# Editing a nanobody against a Proteus HTH protein

The starting design was a nanobody (VHH) set against a helix and nearby loops of an HTH cro/C1-type domain-containing protein from Proteus. All structures and binding effects described here were computed, not measured.

Target: MKNKKKKIDIKIGHFIRQRRLVLGLNGKDLAEKLNLSQQQISRYERGECSFSFYTLILFLKALDEDINNYIKCFDFESYLNN

Starting nanobody: QVQLQESGGGLVQPGGSLRLSCAASGDVSSLIFQGWYRQSPGKQRELVATISSEDITNHVYSVKGRFTISRENAKNAWYLQMNSLKPEDTGVYYCHAITRSEKNSWGQGTQVTVSS

Predicted structure:
Amino acid sequence: MKNKKKKIDIKIGHFIRQRRLVLGLNGKDLAEKLNLSQQQISRYERGECSFSFYTLILFLKALDEDINNYIKCFDFESYLNN
Amino acid sequence: QVQLQESGGGLVQPGGSLRLSCAASGDVSSLIFQGWYRQSPGKQRELVATISSEDITNHVYSVKGRFTISRENAKNAWYLQMNSLKPEDTGVYYCHAITRSEKNSWGQGTQVTVSS
Repeated sequence: MKNKKKKIDIKIGHFIRQRRLVLGLNGKDLAEKLNLSQQQISRYERGECSFSFYTLILFLKALDEDINNYIKCFDFESYLNN
Repeated sequence: QVQLQESGGGLVQPGGSLRLSCAASGDVSSLIFQGWYRQSPGKQRELVATISSEDITNHVYSVKGRFTISRENAKNAWYLQMNSLKPEDTGVYYCHAITRSEKNSWGQGTQVTVSS
């Protein structure tokens, strides 16, 4: 259980970081959009914080992504079948 | 700076396979993300797959189970194995990298055409 949750948090965090970097946003830019600190952004991106559904939507909106595109970019079944 | 060169594109029938390769040169020790994007005519460039320096991969759902990204650090190369190709996979495929200094690098693109 714990290892699967950590793997999901890491995968989501790395996706968020990759998308931020493709957009050319630094951590400060994303932090300002989300009213978070740069340290909190870094922790989410490294998978050290779990994403609530609400928080994930806020991140996706800040990255100009919708929830449907996010679902298309994740293979949730591979995590469940581990 | 990092320079990227794709190879392996071509014309293939539906159901066929191709393997794309990306060779990186220059300051290759600084890469933190490698990936593949594609662009179909009249559409925006879209993510296909990524791999991080910690070997965390992400694939878009439309290629799940058919495409696999991999990396060969000794050769400064990464690959996209494309199986069970569909006409919808037709497009220009670009390799992509992000450096530790957070700069994006792109290849020039290789054409993949899936047609009967």

Numbering runs sequentially along each chain, with no antibody scheme. The nanobody's CDR2 lay along target I10, K11, H14 and Q18, while CDR1 and CDR3 met further along the helix, around target L21. In the framework, Y37 hydrogen-bonded to target Q18 and R19, and V60, Y61 and K64 reached the target's K72 to E77 stretch.

Below, residues belong to the nanobody unless marked as the target's. Each mutant was built on and compared with the reference, meaning the best design up to that point.

## 1. F33->S

F33 in CDR1 rested against target R17, Q18 and L21. For predicted binding, F33->S was harmful. No reliable pose emerged, but serine was probably too small to cover that stretch of helix.

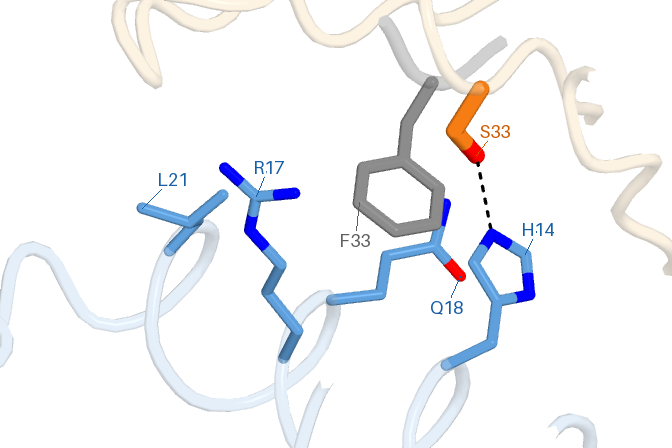
F33->S beside target H14, R17, Q18 and L21, with the old side chain gray, the new one orange and target residues blue. Only one of the repeated predictions is pictured each time, with dashes for its possible hydrogen bonds; the text counts only contacts that most of the models share.

## 2. I56->L and N104->D

I56 in CDR2 touched target I10, K11 and H14, and N104 in CDR3 hydrogen-bonded to the backbone of target L21. Following these edits, modelled binding was reduced. The mutant could not be placed with confidence, and neither edit could be singled out.

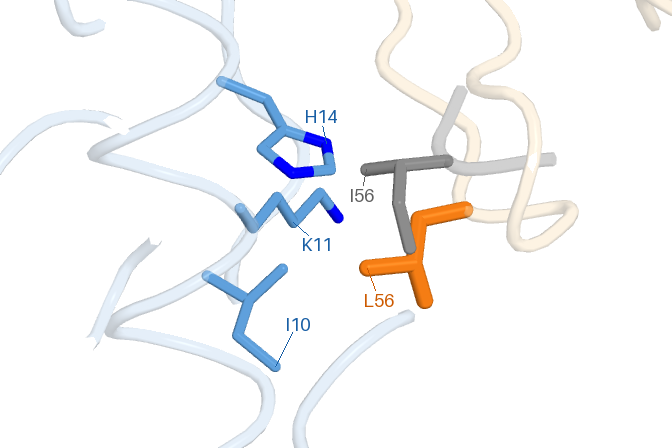
I56->L beside target I10, K11 and H14.

## 3. I56->T

This edit put threonine in place of the isoleucine lying on target I10, K11 and H14. The mutant roughly tied on predicted affinity, and the reference stayed. T56 lost target I10, kept the other contacts and hydrogen-bonded to target H14, perhaps offsetting the lost packing.

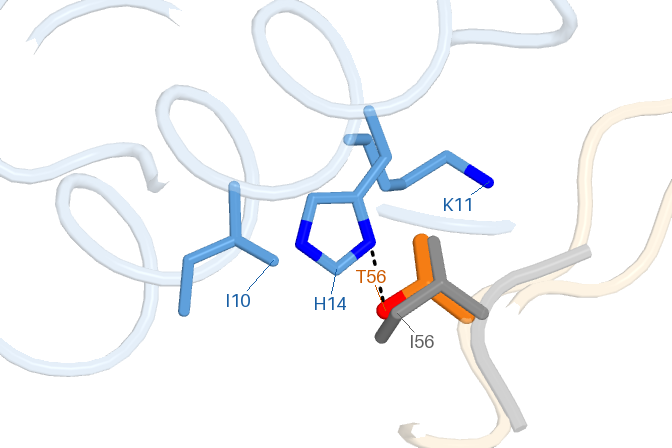
I56->T beside target I10, K11 and H14.

## 4. E54->T and H96->W

E54 in CDR2 leaned on target H14, while H96 in CDR3 only grazed target Q18 and V22. For computed binding, the pair was very harmful. Tryptophan may have been too bulky, though with paired edits and no dependable pose that remained a guess.

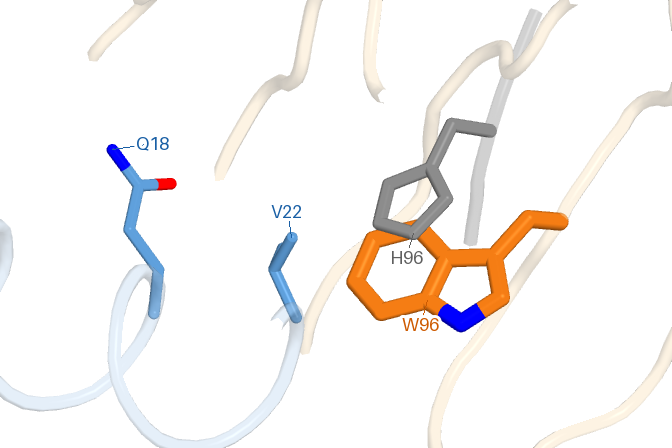
H96->W near target Q18 and V22.

## 5. I98->D

I98 in CDR3 sat against target L21. Following I98->D, predicted binding was sharply reduced. The pose was uncertain, but stripping water from a charged group to seat it against leucine would likely be costly.

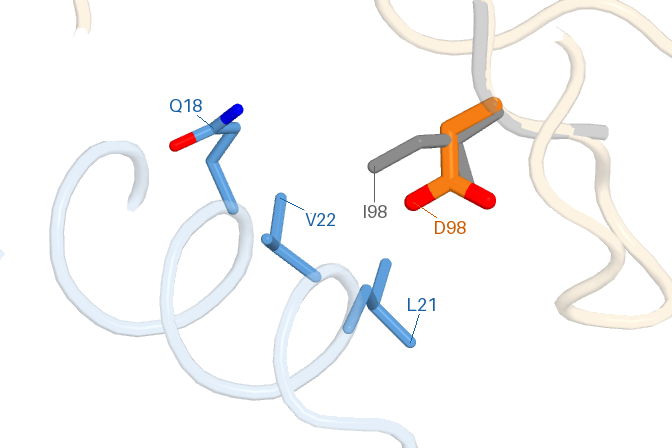
I98->D laid onto the reference pose, with target Q18, L21 and V22.

## 6. I32->L and F33->I

In CDR1, I32 brushed target R17 and L21, and F33 covered target R17, Q18 and L21. The mutant about matched the reference on modelled affinity and was not kept. It adopted a different pose, with L32 on target Q18 and I33 on target Q18, L21 and V22. Another sizeable hydrophobe thus seemed workable at 33, at least in this arrangement.

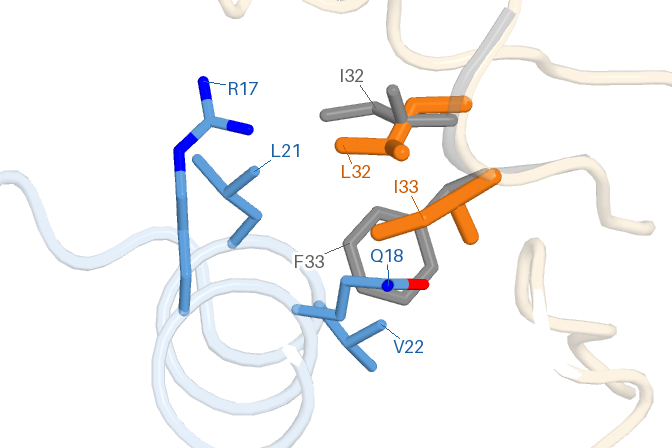
F33->I and I32->L with target R17, Q18, L21 and V22, the old binder laid onto the new pose.

## 7. I98->N

Here the isoleucine on target L21 became a neutral amide. For predicted binding, I98->N was harmful. N98 still touched target L21, suggesting that the contact needed to be nonpolar. The milder penalty than with aspartate fitted that reading.

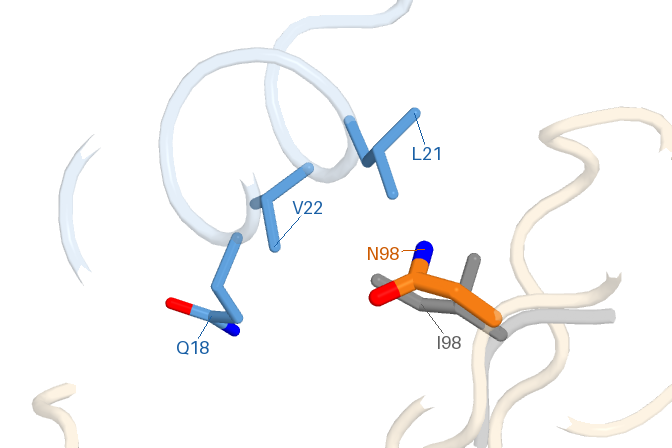
I98->N beside target Q18, L21 and V22.

## 8. F33->G and T50->S

F33 lay over target R17, Q18 and L21, and T50 in CDR2 also met target Q18. Following these edits, computed binding fell steeply. No trustworthy pose was found. Both edits trimmed side chains around target Q18, so lost packing was a plausible cause.

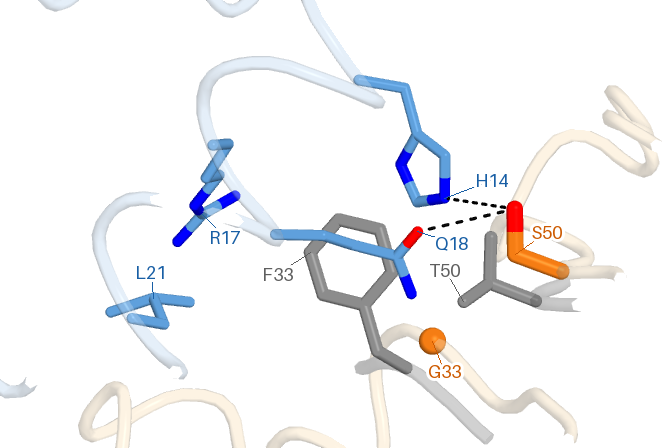
F33->G and T50->S with target H14, R17, Q18 and L21.

## 9. I56->V and N58->Q

I56 contacted target I10, K11 and H14, while N58, also in CDR2, scarcely reached target K11, F15, C73 and F74. The mutant won on predicted affinity and became the reference.

V56 retained only target H14, but Q58 hydrogen-bonded to the backbone of target K11 and packed against target K11, F15 and F74. V60 also picked up target K72. Glutamine's extra methylene may have closed a gap, although the edits were not tested separately.

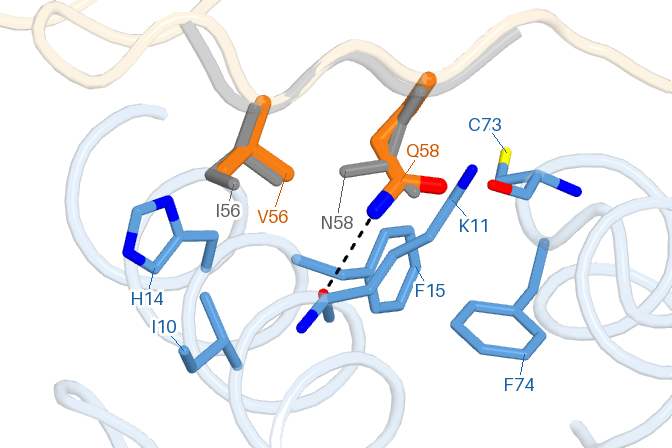
N58->Q and I56->V with target I10, K11, H14, F15, C73 and F74.

## 10. S52->V and N104->H

S52 in CDR2 hydrogen-bonded to target H14, and N104 to the backbone of target L21. For modelled binding, the combination was harmful.

H104 preserved the backbone bond, whereas V52, lacking a hydroxyl, merely touched target H14. The pose shifted: E102 gained a salt bridge to target R17, but Y37 lost its bond to target Q18, and E54 and V56 came off target H14. Serine may have been holding CDR2 in place.

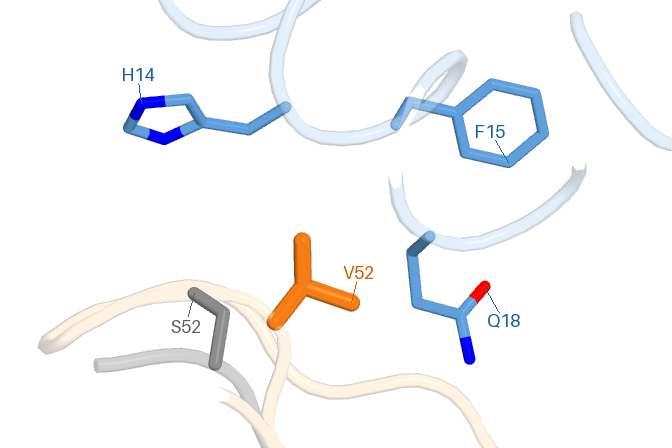
S52->V with target H14, F15 and Q18, the old binder laid onto the new pose.

## 11. V56->H and H59->W

V56 rested on target H14, and H59 in CDR2 skimmed target K72 and C73. Following these edits, predicted binding was reduced.

H56 made no lasting contact, while W59 lay on target K11, H14 and F15. New hydrogen bonds joined D55 to target H14 and Y61 to target N69. However, F33 lost target L21, and the S52 bond and E54 packing at target H14 disappeared. Those losses apparently outweighed the gains.

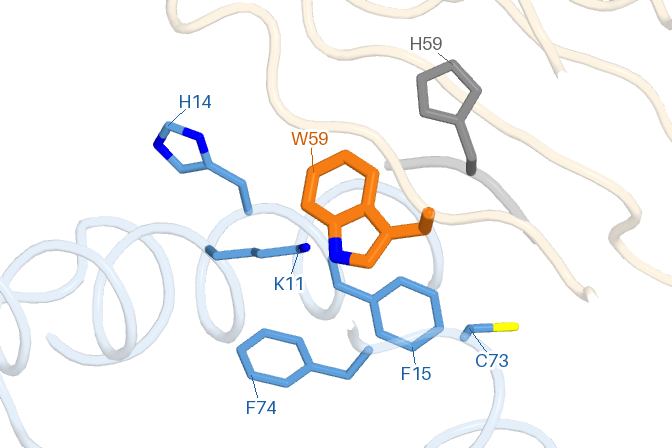
H59->W with target K11, H14, F15, C73 and F74.

## 12. S52->V and T57->I

S52 bonded to target H14, and T57 in CDR2 used its backbone to hydrogen-bond to target K11. Against the reference, the mutant lost on computed affinity.

V52 met target Q18, which T50 no longer touched. I57 had no stable partner, and E54 and V56 again left target H14. Y37 gained target V22 and E102 paired with target R17. The recurring losses pointed toward S52->V, though neither mutant isolated it.

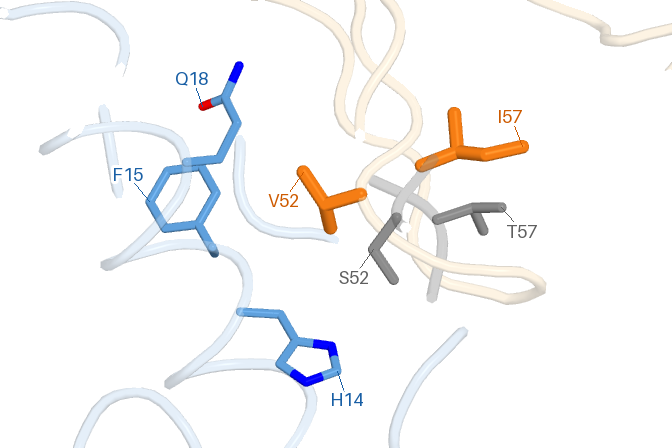
S52->V and T57->I with target H14, F15 and Q18.

## 13. F33->G

In this reference, F33 spanned target H14, R17, Q18 and L21. For predicted binding, F33->G was severely harmful. There was no reliable pose to inspect, but removing the side chain probably left a hollow in the middle of the interface and may have loosened CDR1.

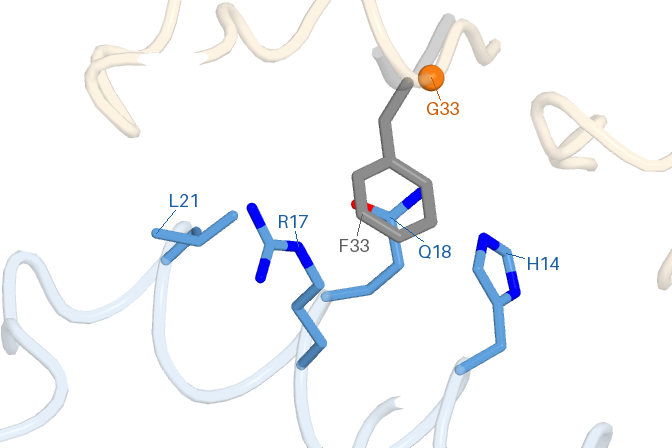
F33->G beside target H14, R17, Q18 and L21.

## 14. S52->K and E54->D

S52 and E54 both hydrogen-bonded to target H14, with E54 also packing against it. Following these edits, modelled binding was greatly reduced. The pose was unresolved. A long lysine may not have fitted where serine had, and the shorter aspartate may have fallen out of reach.

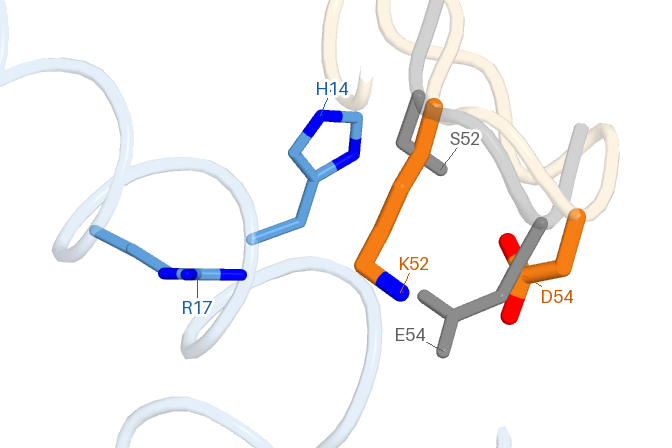
S52->K and E54->D near target H14 and R17.

## 15. Q58->F

Q58 bonded to the backbone of target K11 and touched target K11, F15 and F74. The mutant won by a wide margin on predicted affinity and became the reference.

F58 nestled among target F15, Y70, C73 and F74, and S52 added packing on target H14. Burying a ring in this largely aromatic patch seemed worth more than glutamine's hydrogen bond. It apparently also made up for losing V60's contact and Y61's backbone bond with target K72, and K64's contact with target D75.

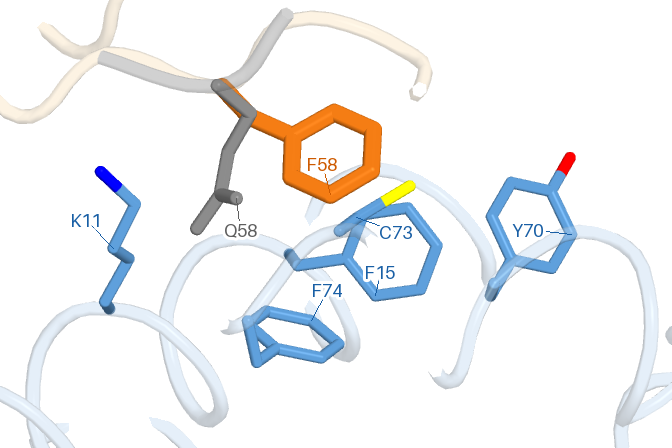
Q58->F with target K11, F15, Y70, C73 and F74.

## 16. I32->A and I98->V

I32 made only glancing contact with target R17 and L21, while I98 pressed on target L21. Following these edits, computed binding was enhanced, and both were carried forward.

A32 remained peripheral, and V98 touched target V22 as well as L21. T57 gained a hydrogen bond to target K11. E102 regained a salt bridge to target R20 and reached target G24, while N104 lost its bond to target L21. Smaller nonpolar side chains may have let the loops settle better, but neither edit could be credited alone.

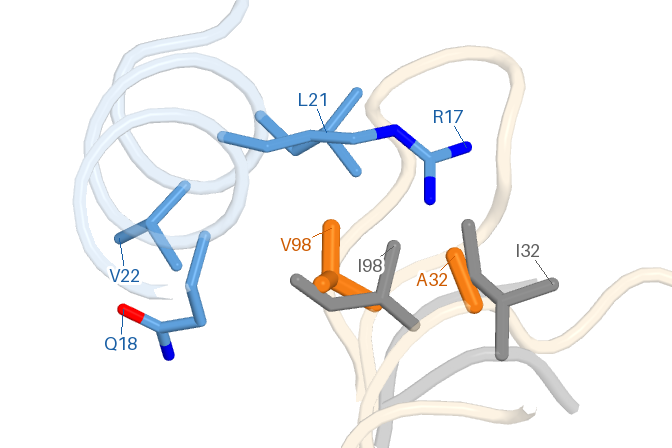
I98->V and I32->A with target R17, Q18, L21 and V22.

## 17. V56->W

By now V56 lay against target I10, K11 and H14. For predicted binding, V56->W was very harmful.

W56 kept those partners and added target K7, and N104 recovered its bond to target L21. Yet S52 lost its packing on target H14, T57 a bond to target K11, and F58 its contact with target Y70. The large ring probably pushed its CDR2 neighbours out of position.

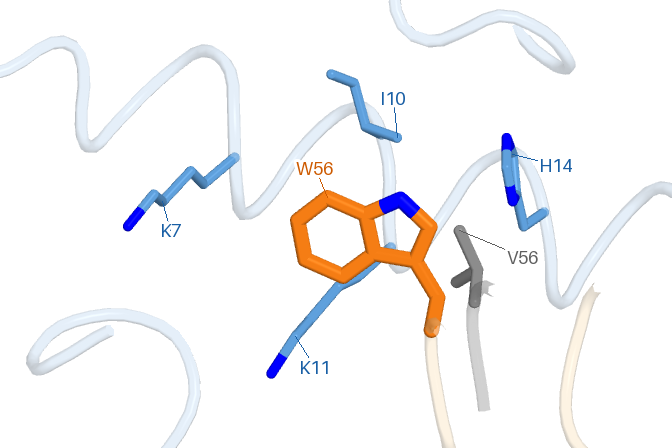
V56->W with target K7, I10, K11 and H14.

## What this target wants from a binder

The best design was mutant 16, carrying I32->A, I56->V, N58->F (by way of glutamine) and I98->V. It was predicted to bind far better than the start, with a confidently modelled interface.

Final nanobody: QVQLQESGGGLVQPGGSLRLSCAASGDVSSLAFQGWYRQSPGKQRELVATISSEDVTFHVYSVKGRFTISRENAKNAWYLQMNSLKPEDTGVYYCHAVTRSEKNSWGQGTQVTVSS

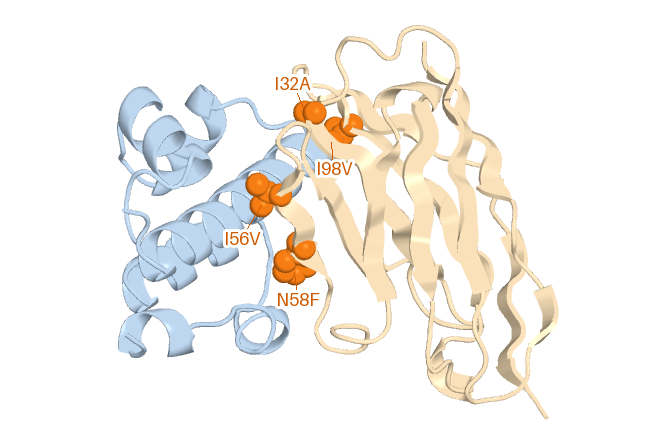
The final complex, with the target pale blue, the nanobody pale orange and side chains that differ from the start as orange spheres.

The predictions favored phenylalanine at 58, set into the patch formed by target F15, Y70, C73 and F74. This was the clearest gain from a single edit. Along the helix, they favored a large hydrophobe at 33 over target Q18 and L21, and valine or isoleucine at 98 against target L21.

Around target H14, they favored a compact, beta-branched residue at 56 and keeping the small hydrogen-bonding S52 alongside E54, although 52 and 54 were only changed in paired edits. Y37, T57 and E102 supplied polar links to target Q18 and R19, K11, and R20, respectively.

The predictions argued against shrinking 33 to serine or glycine, making 98 polar or charged, and adding bulk at 56. Extra contacts from a bigger side chain did not pay when neighbouring residues lost their hold on the helix.